# Designing an antibody Fv against putative glutaredoxin.1

An arginine projects from a helix of putative glutaredoxin.1 from Deinococci, with glutamates and leucines as its neighbors. A binder approaching this site meets positive charge, negative charge and hydrocarbon side by side.

Target sequence: MIVVYSTAWCPDCRAAKRALLELGLPFTEVDIERNSEAAELVMRLNNGKRSVPTLVYGPHAVSLSRFSVAKLKGWLEQVGLHAQSPT

Starting Fv: VH: EVQLVESGGGLVKPGGSLRLSCAASGFTFSDYWMSWVRQTPEKRLEWVATINPSGSEKYFPDSVQGRFTISRDNAKNSLYLQMNSLRAEDTAVYYCARNGNLTGFSYFASWGQGTTVTVSS VL: DIVMTQTPLSLSVTPGQPASISCKSSQSLLISGKVNLVNWYLQKPGQSPQLLIYLDSFRYSGVPDRFSGSGSGTDFTLKISRVEAEDVGVYYCLQSLQYPPTFGGGTKVEIK

In silico complex, binder last:
């Protein structure tokens, strides 16, 4: 399960979620403005920065601020996830 | 102050059914993933079920898959666990928990006082 | 499933003395080499479990600074620098990296 750490008014986060939906990849979302423990995780993963969107899949994490589909696909390849057809 | 109050526990025969409820207050219930965690008579803790904020996604371990259903009513700030086809190994104290959501359903930040379920002939 | 193995099973401590509880995971709990997803709980007698430590080393709100967590890879430690009477109970570790989340078997701490 991919976890997307986001904030409410985050264009990159909306773009990341849209791209995951189009790729048929399930995810859950956590708002770091409403969850201080999640904000701590995001900062620890990103050298002290509250960088969103931050994606976590098992032992893998990436910050995709200044989002592009190419960045997302590059990371998905690195972690061994592939686009899925919606069923 | 976060409060979670479980109810609905009791004595039930193997194969029977029971419905647990959890009343939540002190936080915006609809924003949080919620879980049920049980503690066996041997004091082992086991995750039982997790539900996302909207109620659209539900997760269970293999030990209860197909027998238990989790649900929520966000208008009533309530979480439910429907337990069917109960077995002796389901005997436990059942806790309602609010998830921390660090990796989705990964940890249990706030816990209720628990409700006891005994499955015995 | 990730197996969490706690040692010791029980521990008797003189008040004011340090205590150390070990938890070992069957797999690495690291995210990106940076963060261990291990949490620690205390269940005091007659109470429900309460969160002490999250993300390996971060104290939850209201937890005294005599509690500290540390670990690397598969080996995790909860330390109490000076045990007080209110610290008695059963301590559990929880891995939160992989589905299903799984607890250690518990470590009972008593005052002698």

Numbering runs sequentially along each chain. Binder residues carry VH or VL, and unprefixed residues are the target's. All structures are predicted, and each effect comes from comparing modelled interfaces, with nothing measured.

That arginine, R44, starts out hydrogen-bonded to VL S57 and the backbone of VL L55. CDR-L1 covers L45 and P59, while VH L102 in CDR-H3 lies against E37, A38 and L41. Each mutant is built on and compared with the baseline, the best design so far.

## VH G104Y and VL S32N/F58R

VH G104Y with VL S32N/F58R is predicted to be beneficial and becomes the baseline. In CDR-H3, the tyrosine covers M1, V3 and T28, where glycine offered almost nothing. VL N32 keeps the serine's hydrogen bonds to the P59 and A61 backbones and adds packing against A61. VL R58 trades aromatic contact with R44 for a salt bridge to E40, and VL D56 pairs with R44. Any of these gains could contribute.

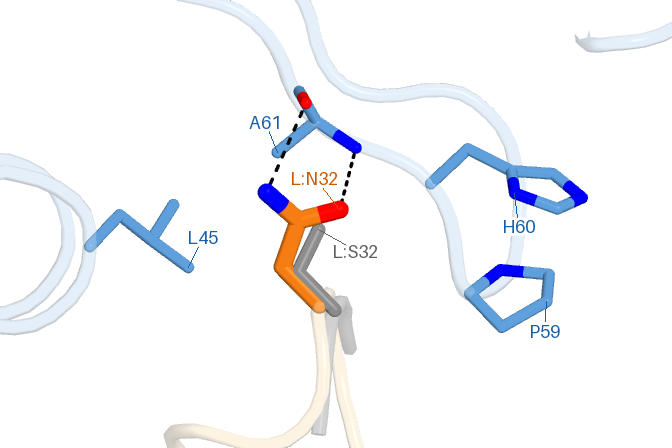
VL S32N beside P59, H60 and A61, with the old side chain gray, the new one orange and target residues blue. Throughout, dashed lines are the polar contacts of just the one model drawn; some don't hold up in repeat predictions, and the text doesn't count them.

## VH L102P and VL L55D

The calculation strongly disfavors VH L102P with VL L55D, so the baseline stands. Both leucines touch L41 in the baseline, but the mutant cannot be placed reliably. Proline may distort the backbone that bonds to Y5, and aspartate would put negative charge beside E40.

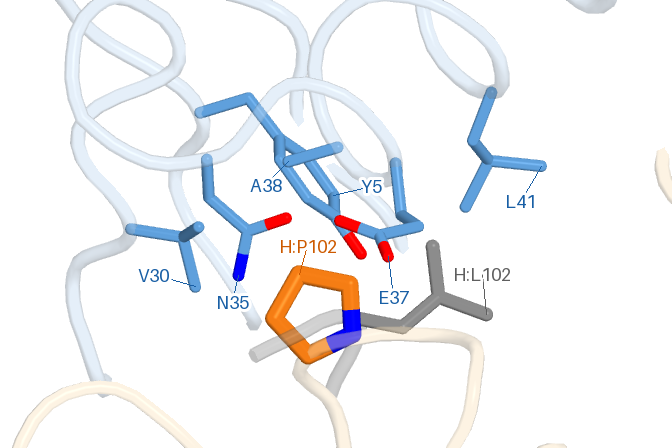
VH L102P with Y5, E37, A38 and L41.

## VH G100R/L102I

VH G100R/L102I is more likely to bind, by the model, and is carried forward. Where glycine had no lasting contact, VH R100 forms a salt bridge with E37 and a hydrogen bond with S36. VH I102, still hydrophobic, preserves the leucine's contacts and adds A38.

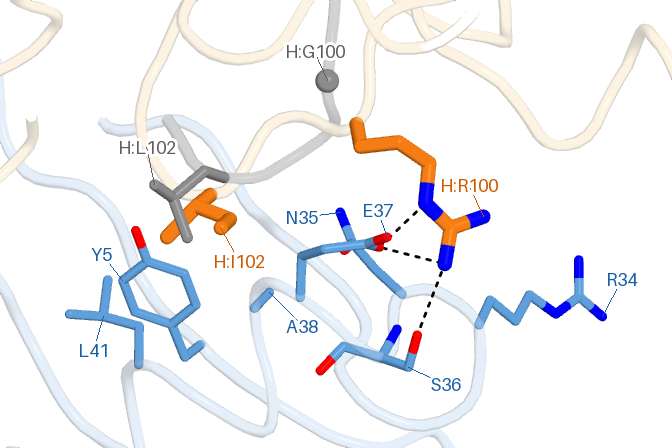
VH G100R/L102I with S36, E37, A38 and L41.

## VH S54D/I102L and VL V38L

For VH S54D/I102L with VL V38L, the predicted effect is positive, giving a new baseline. Neither VH 54 nor VL 38 steadily touches the target, before or after. The restored leucine keeps Y5 and L41 but lacks the isoleucine's contact with E37 and A38. The contacts do not explain this gain.

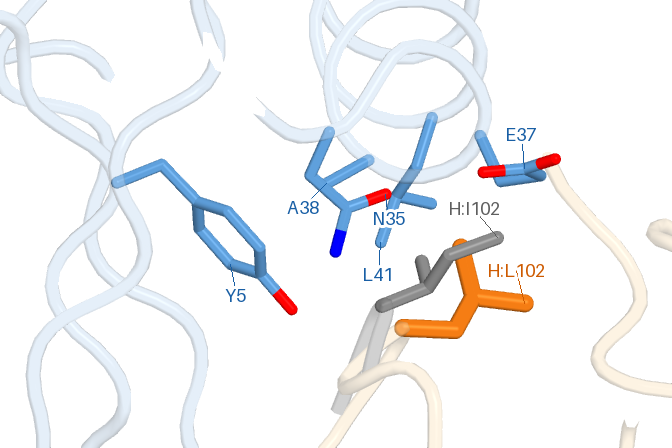
VH I102L near Y5, E37, A38 and L41.

## VH R100G/T103P

VH R100G/T103P is predicted to strengthen binding, and both mutations are kept. Proline rests against V30, whereas threonine only grazed Y5. The arginine's salt bridge disappears, but VH N101 now engages E37 through packing and a backbone hydrogen bond. A flexible glycine and a rigid proline may together seat the loop better.

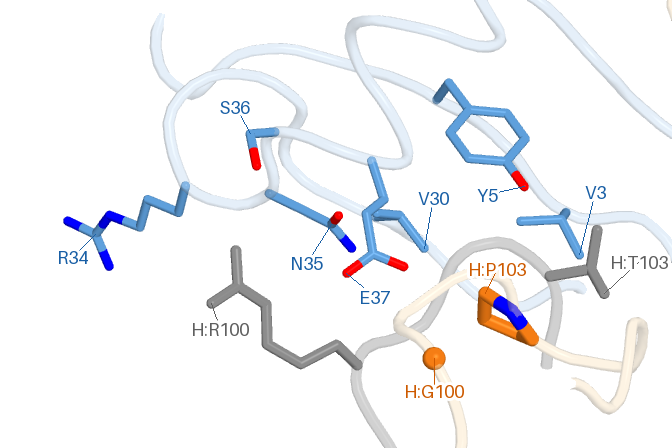
VH R100G/T103P with Y5, V30 and E37.

## VH Y104R and VL I31D/S57N

VH Y104R with VL I31D/S57N is predicted to be highly deleterious and is dropped. The model finds no dependable arrangement for it. In the baseline, VH Y104 covers M1 and V3, and VL I31 touches L45 and P59, so charges plausibly suit neither nonpolar patch. The fate of the VL 57 bond to R44 is unknown.

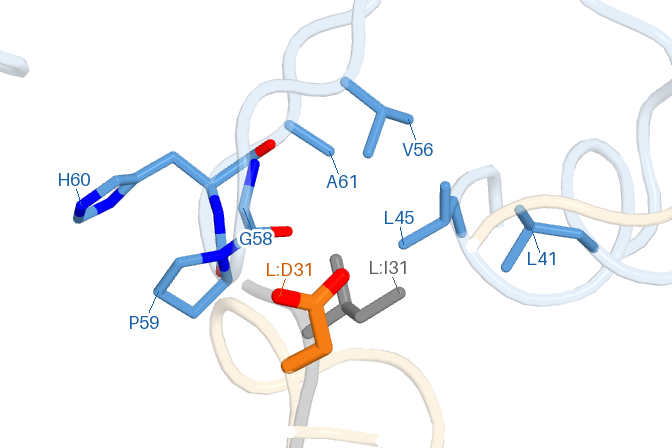
VL I31D, overlaid on the earlier design's pose, near L45, V56 and P59.

## VH Y104K/Y107H and VL L97H

By the model, VH Y104K/Y107H with VL L97H is far less likely to bind, and the baseline stays. Lysine loses M1 and V3, and VL H97 in CDR-L3 only brushes P59, where leucine fitted closely. VH H107 still bonds to E37, though VH N101 lets go of it. Lost hydrophobic contact is a likely cost.

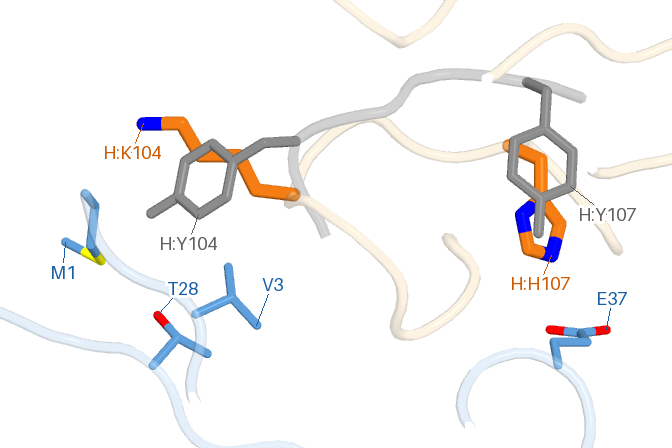
VH Y104K/Y107H with M1, V3, T28 and E37.

## VH P103V/Y107L and VL D56P

VH P103V/Y107L with VL D56P has a large negative predicted effect and is set aside. Valine gives up the proline's contact with V30. VH L107 touches E37 but has no hydroxyl to bond with it, and VL P56 cannot replace the aspartate's salt bridge to R44. Both charged target residues thus lose a polar partner.

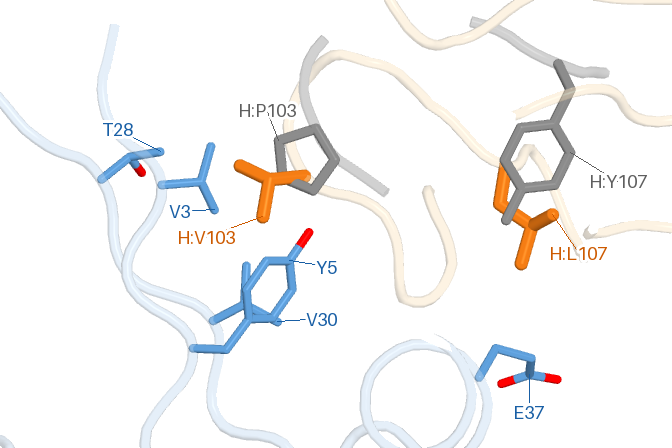
VH P103V/Y107L with V3, Y5, V30 and E37.

## VH Y104E and VL K34M/L55A

VH Y104E with VL K34M/L55A is predicted to weaken binding greatly and is not kept. Glutamate leaves M1 and lies against V3 and V56, probably a poor setting for a charge. VL M34 still touches L45 but loses the bond to its backbone. VL A55 retains its backbone bond to R44, yet gives up the leucine's packing along E40, L41 and R44.

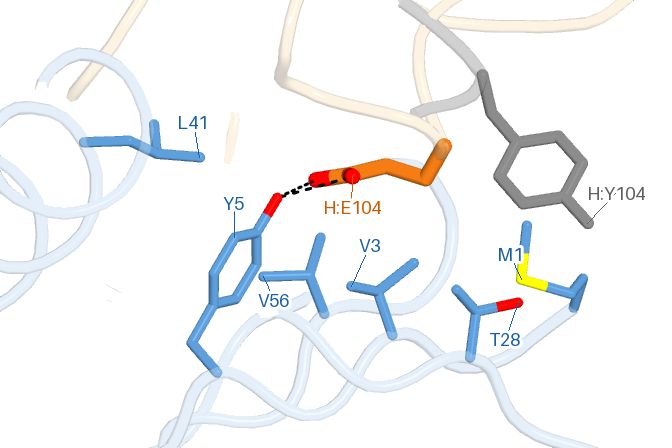
VH Y104E among M1, V3 and V56.

## VH F105Y and VL K34I/R58Y

VH F105Y with VL K34I/R58Y is predicted to be about neutral, leaving the baseline unchanged. VH Y105 stays against V56 and G58 and adds a bond to the G58 backbone, while VL I34 loses the bond to L45. VL Y58 exchanges the E40 salt bridge for added contact with R44. Gains and losses may cancel.

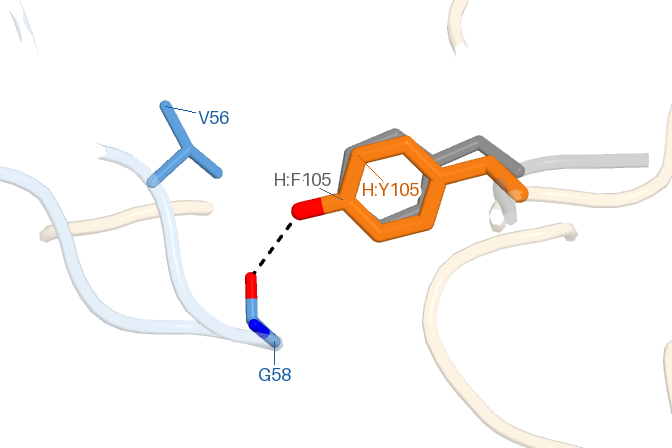
VH F105Y beside V56 and G58.

## VL I31S/S57N

VL I31S/S57N is heavily disfavored by the calculation and is discarded. The small, polar serine loses L45 and only skims G58 and P59, whereas VL N57 maintains the hydrogen bond to R44. Losing isoleucine seems the likelier cause, although neither mutation is tested alone.

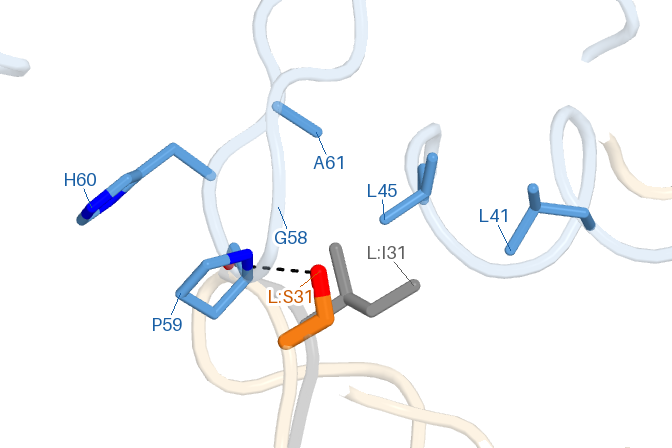
VL I31S with L45, G58 and P59.

## VH G100R/Y104M and VL Y54K

The predicted effect of VH G100R/Y104M with VL Y54K is strongly negative, so the baseline holds. Arginine adds hydrogen bonds to R34, N35 and E37, and VL K54 swaps contact with E37 for a salt bridge to E40. However, methionine loses M1 and V3, and VH N101 and VH L102 lose E37. The new polar contacts apparently cannot compensate.

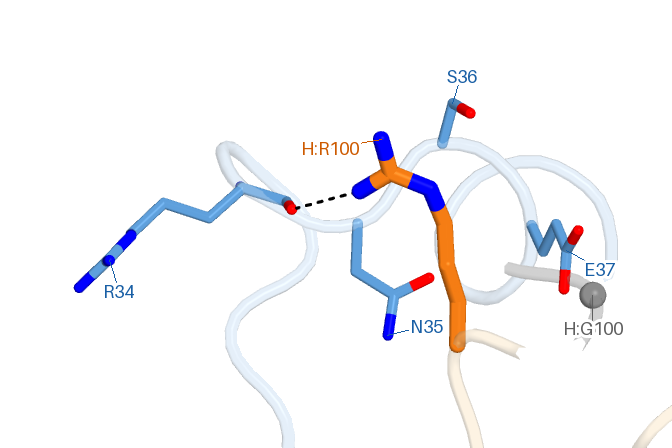
VH G100R near R34, N35 and E37, with the old binder overlaid on the new pose.

## VH L102V and VL N32Y/V35P

VH L102V with VL N32Y/V35P is much less likely to bind, by the model, and goes no further. Its placement is too uncertain to read contacts from. Valine may be too short for the surface at A38 and L41, tyrosine may crowd A61, and proline may bend CDR-L1 where VL V35 meets L41, R44 and L45.

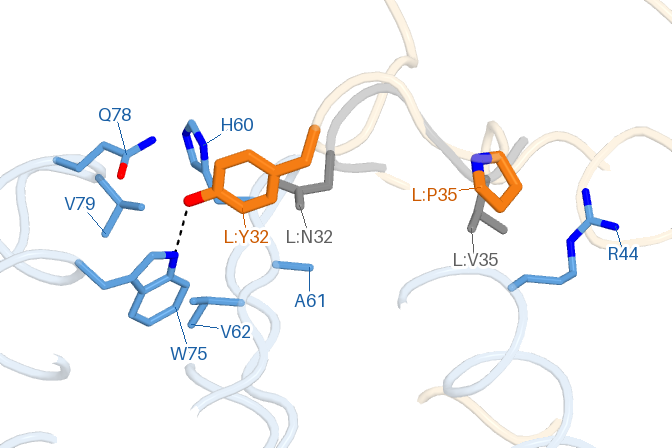
VL N32Y/V35P with R44, H60, A61 and W75.

## VH S106N and VL L37A/Y54F

The calculation favors VH S106N with VL L37A/Y54F, which becomes the baseline. The framework residue VL F54 lies against both E37 and E40, where tyrosine reached only E37. The other mutated positions make no lasting target contact, and the VL K34 bond to L45 is lost. The ring may settle better without its hydroxyl, but indirect effects on the loops are also possible.

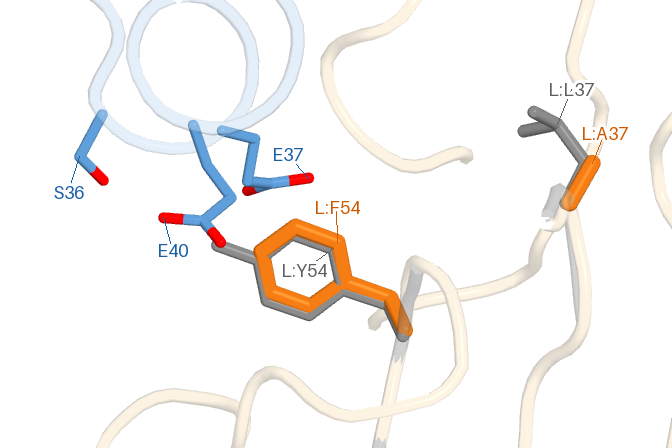
VL L37A/Y54F with S36, E37 and E40.

## VH Y104I and VL F54H

VH Y104I with VL F54H is predicted to weaken binding sharply and is not adopted. Isoleucine still reaches M1 and V3, but VH P103 loses V3 and VH F105 loses G58. VL H54 bonds to E37 while leaving E40, and VL R58 comes close to the like-charged R44. Looser packing and repulsion may both count.

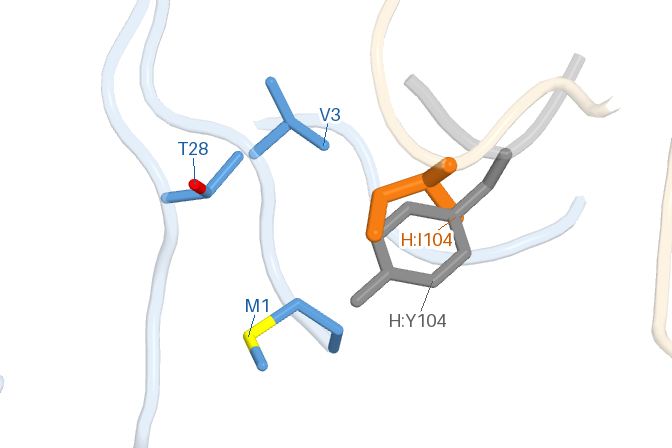
VH Y104I against M1, V3 and T28.

## VH Y104F and VL N32I/Y60K

VH Y104F with VL N32I/Y60K is predicted to be severely deleterious, and the baseline remains. Phenylalanine preserves contact with M1 and V3. VL I32 keeps the backbone bond to P59 but lacks the amide to bond with A61, and VL K60 loses a faint contact with E37. VH N101 also loses a bond to E37. These modest changes only partly explain so large an effect.

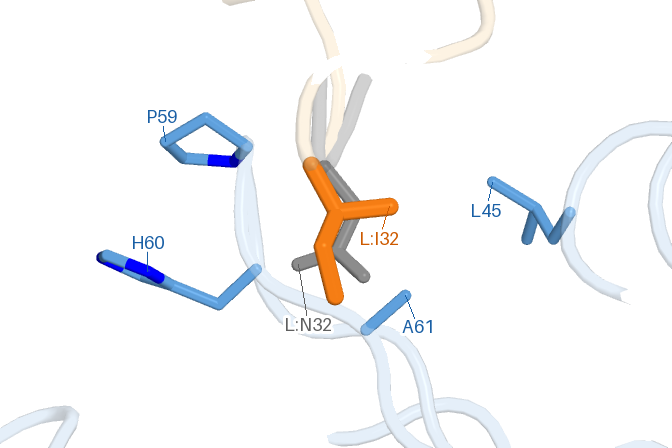
VL N32I beside P59, H60 and A61.

## VH L102S and VL F54I/Y60H

VH L102S with VL F54I/Y60H is strongly disfavored by the calculation and is left behind. Serine gives up the leucine's fit against E37, A38 and L41, and VH N101 loses its backbone bonds to N35 and E37. VL I54 no longer reaches E40. A new bond from VL H60 to E37 seems too little in return.

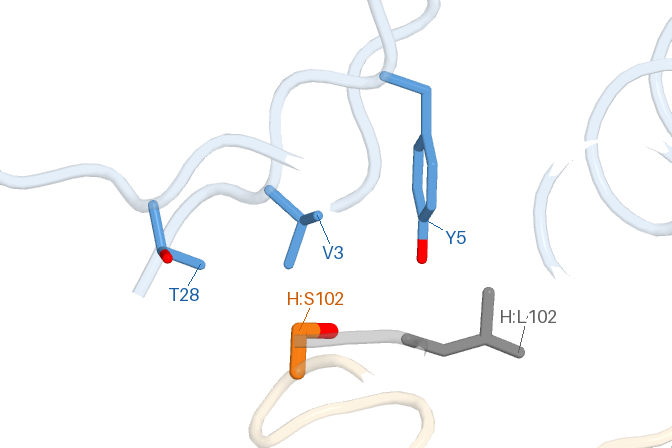
VH L102S near V3, Y5 and T28, with the old binder overlaid on the new pose.

## The resulting design

The best design overall is the baseline established by VH S106N with VL L37A/Y54F. It differs from the start by VH S54D/T103P/G104Y/S106N and VL S32N/L37A/V38L/Y54F/F58R. The model finds it far more likely to bind than the starting Fv and is confident of its interface.

Final sequence: VH: EVQLVESGGGLVKPGGSLRLSCAASGFTFSDYWMSWVRQTPEKRLEWVATINPDGSEKYFPDSVQGRFTISRDNAKNSLYLQMNSLRAEDTAVYYCARNGNLPYFNYFASWGQGTTVTVSS VL: DIVMTQTPLSLSVTPGQPASISCKSSQSLLINGKVNALNWYLQKPGQSPQLLIFLDSRRYSGVPDRFSGSGSGTDFTLKISRVEAEDVGVYYCLQSLQYPPTFGGGTKVEIK

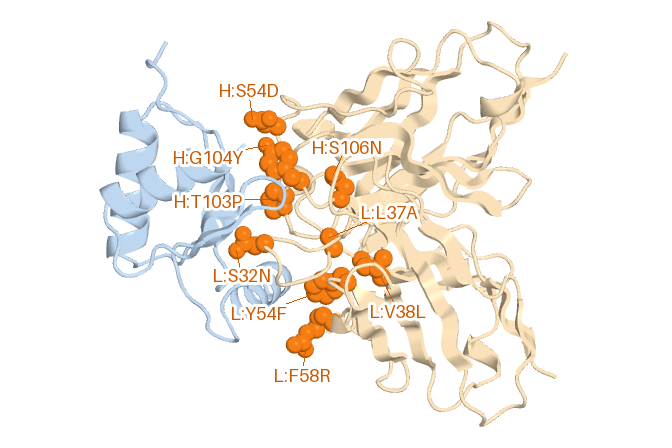
The whole final complex, with the target pale blue, the binder pale orange and side chains that differ from the start as orange spheres.

## What this target wants from a binder

Every mutant combines mutations, so preferences at single positions are inferences. The predictions favor a hydrophobic CDR-H3: VH L102 (or isoleucine) against L41, VH P103 against V3 and V30, VH Y104 over M1 and V3, and an aromatic ring at VH 105 beside V56. They likewise favor nonpolar side chains at VL I31, VL V35, VL L55 and VL L97, which together cover L41, L45 and P59, and phenylalanine at VL 54 along E37 and E40.

Around this core, the favored designs supply matched polar partners. R44 meets VL D56, VL S57 and the VL L55 backbone, E37 meets VH N101 and VH Y107, and the P59 and A61 backbones meet VL N32. VL R58 pairs with E40, though tyrosine there appears tolerable.

The predictions argue against charged or small side chains at the hydrophobic positions, and against proline at VH 102, VL 35 or VL 56. Every mutant that replaces VH Y104 is strongly disfavored, even with phenylalanine. Extra hydrogen bonds or salt bridges are not expected to rescue binding when the hydrophobic contacts are lost.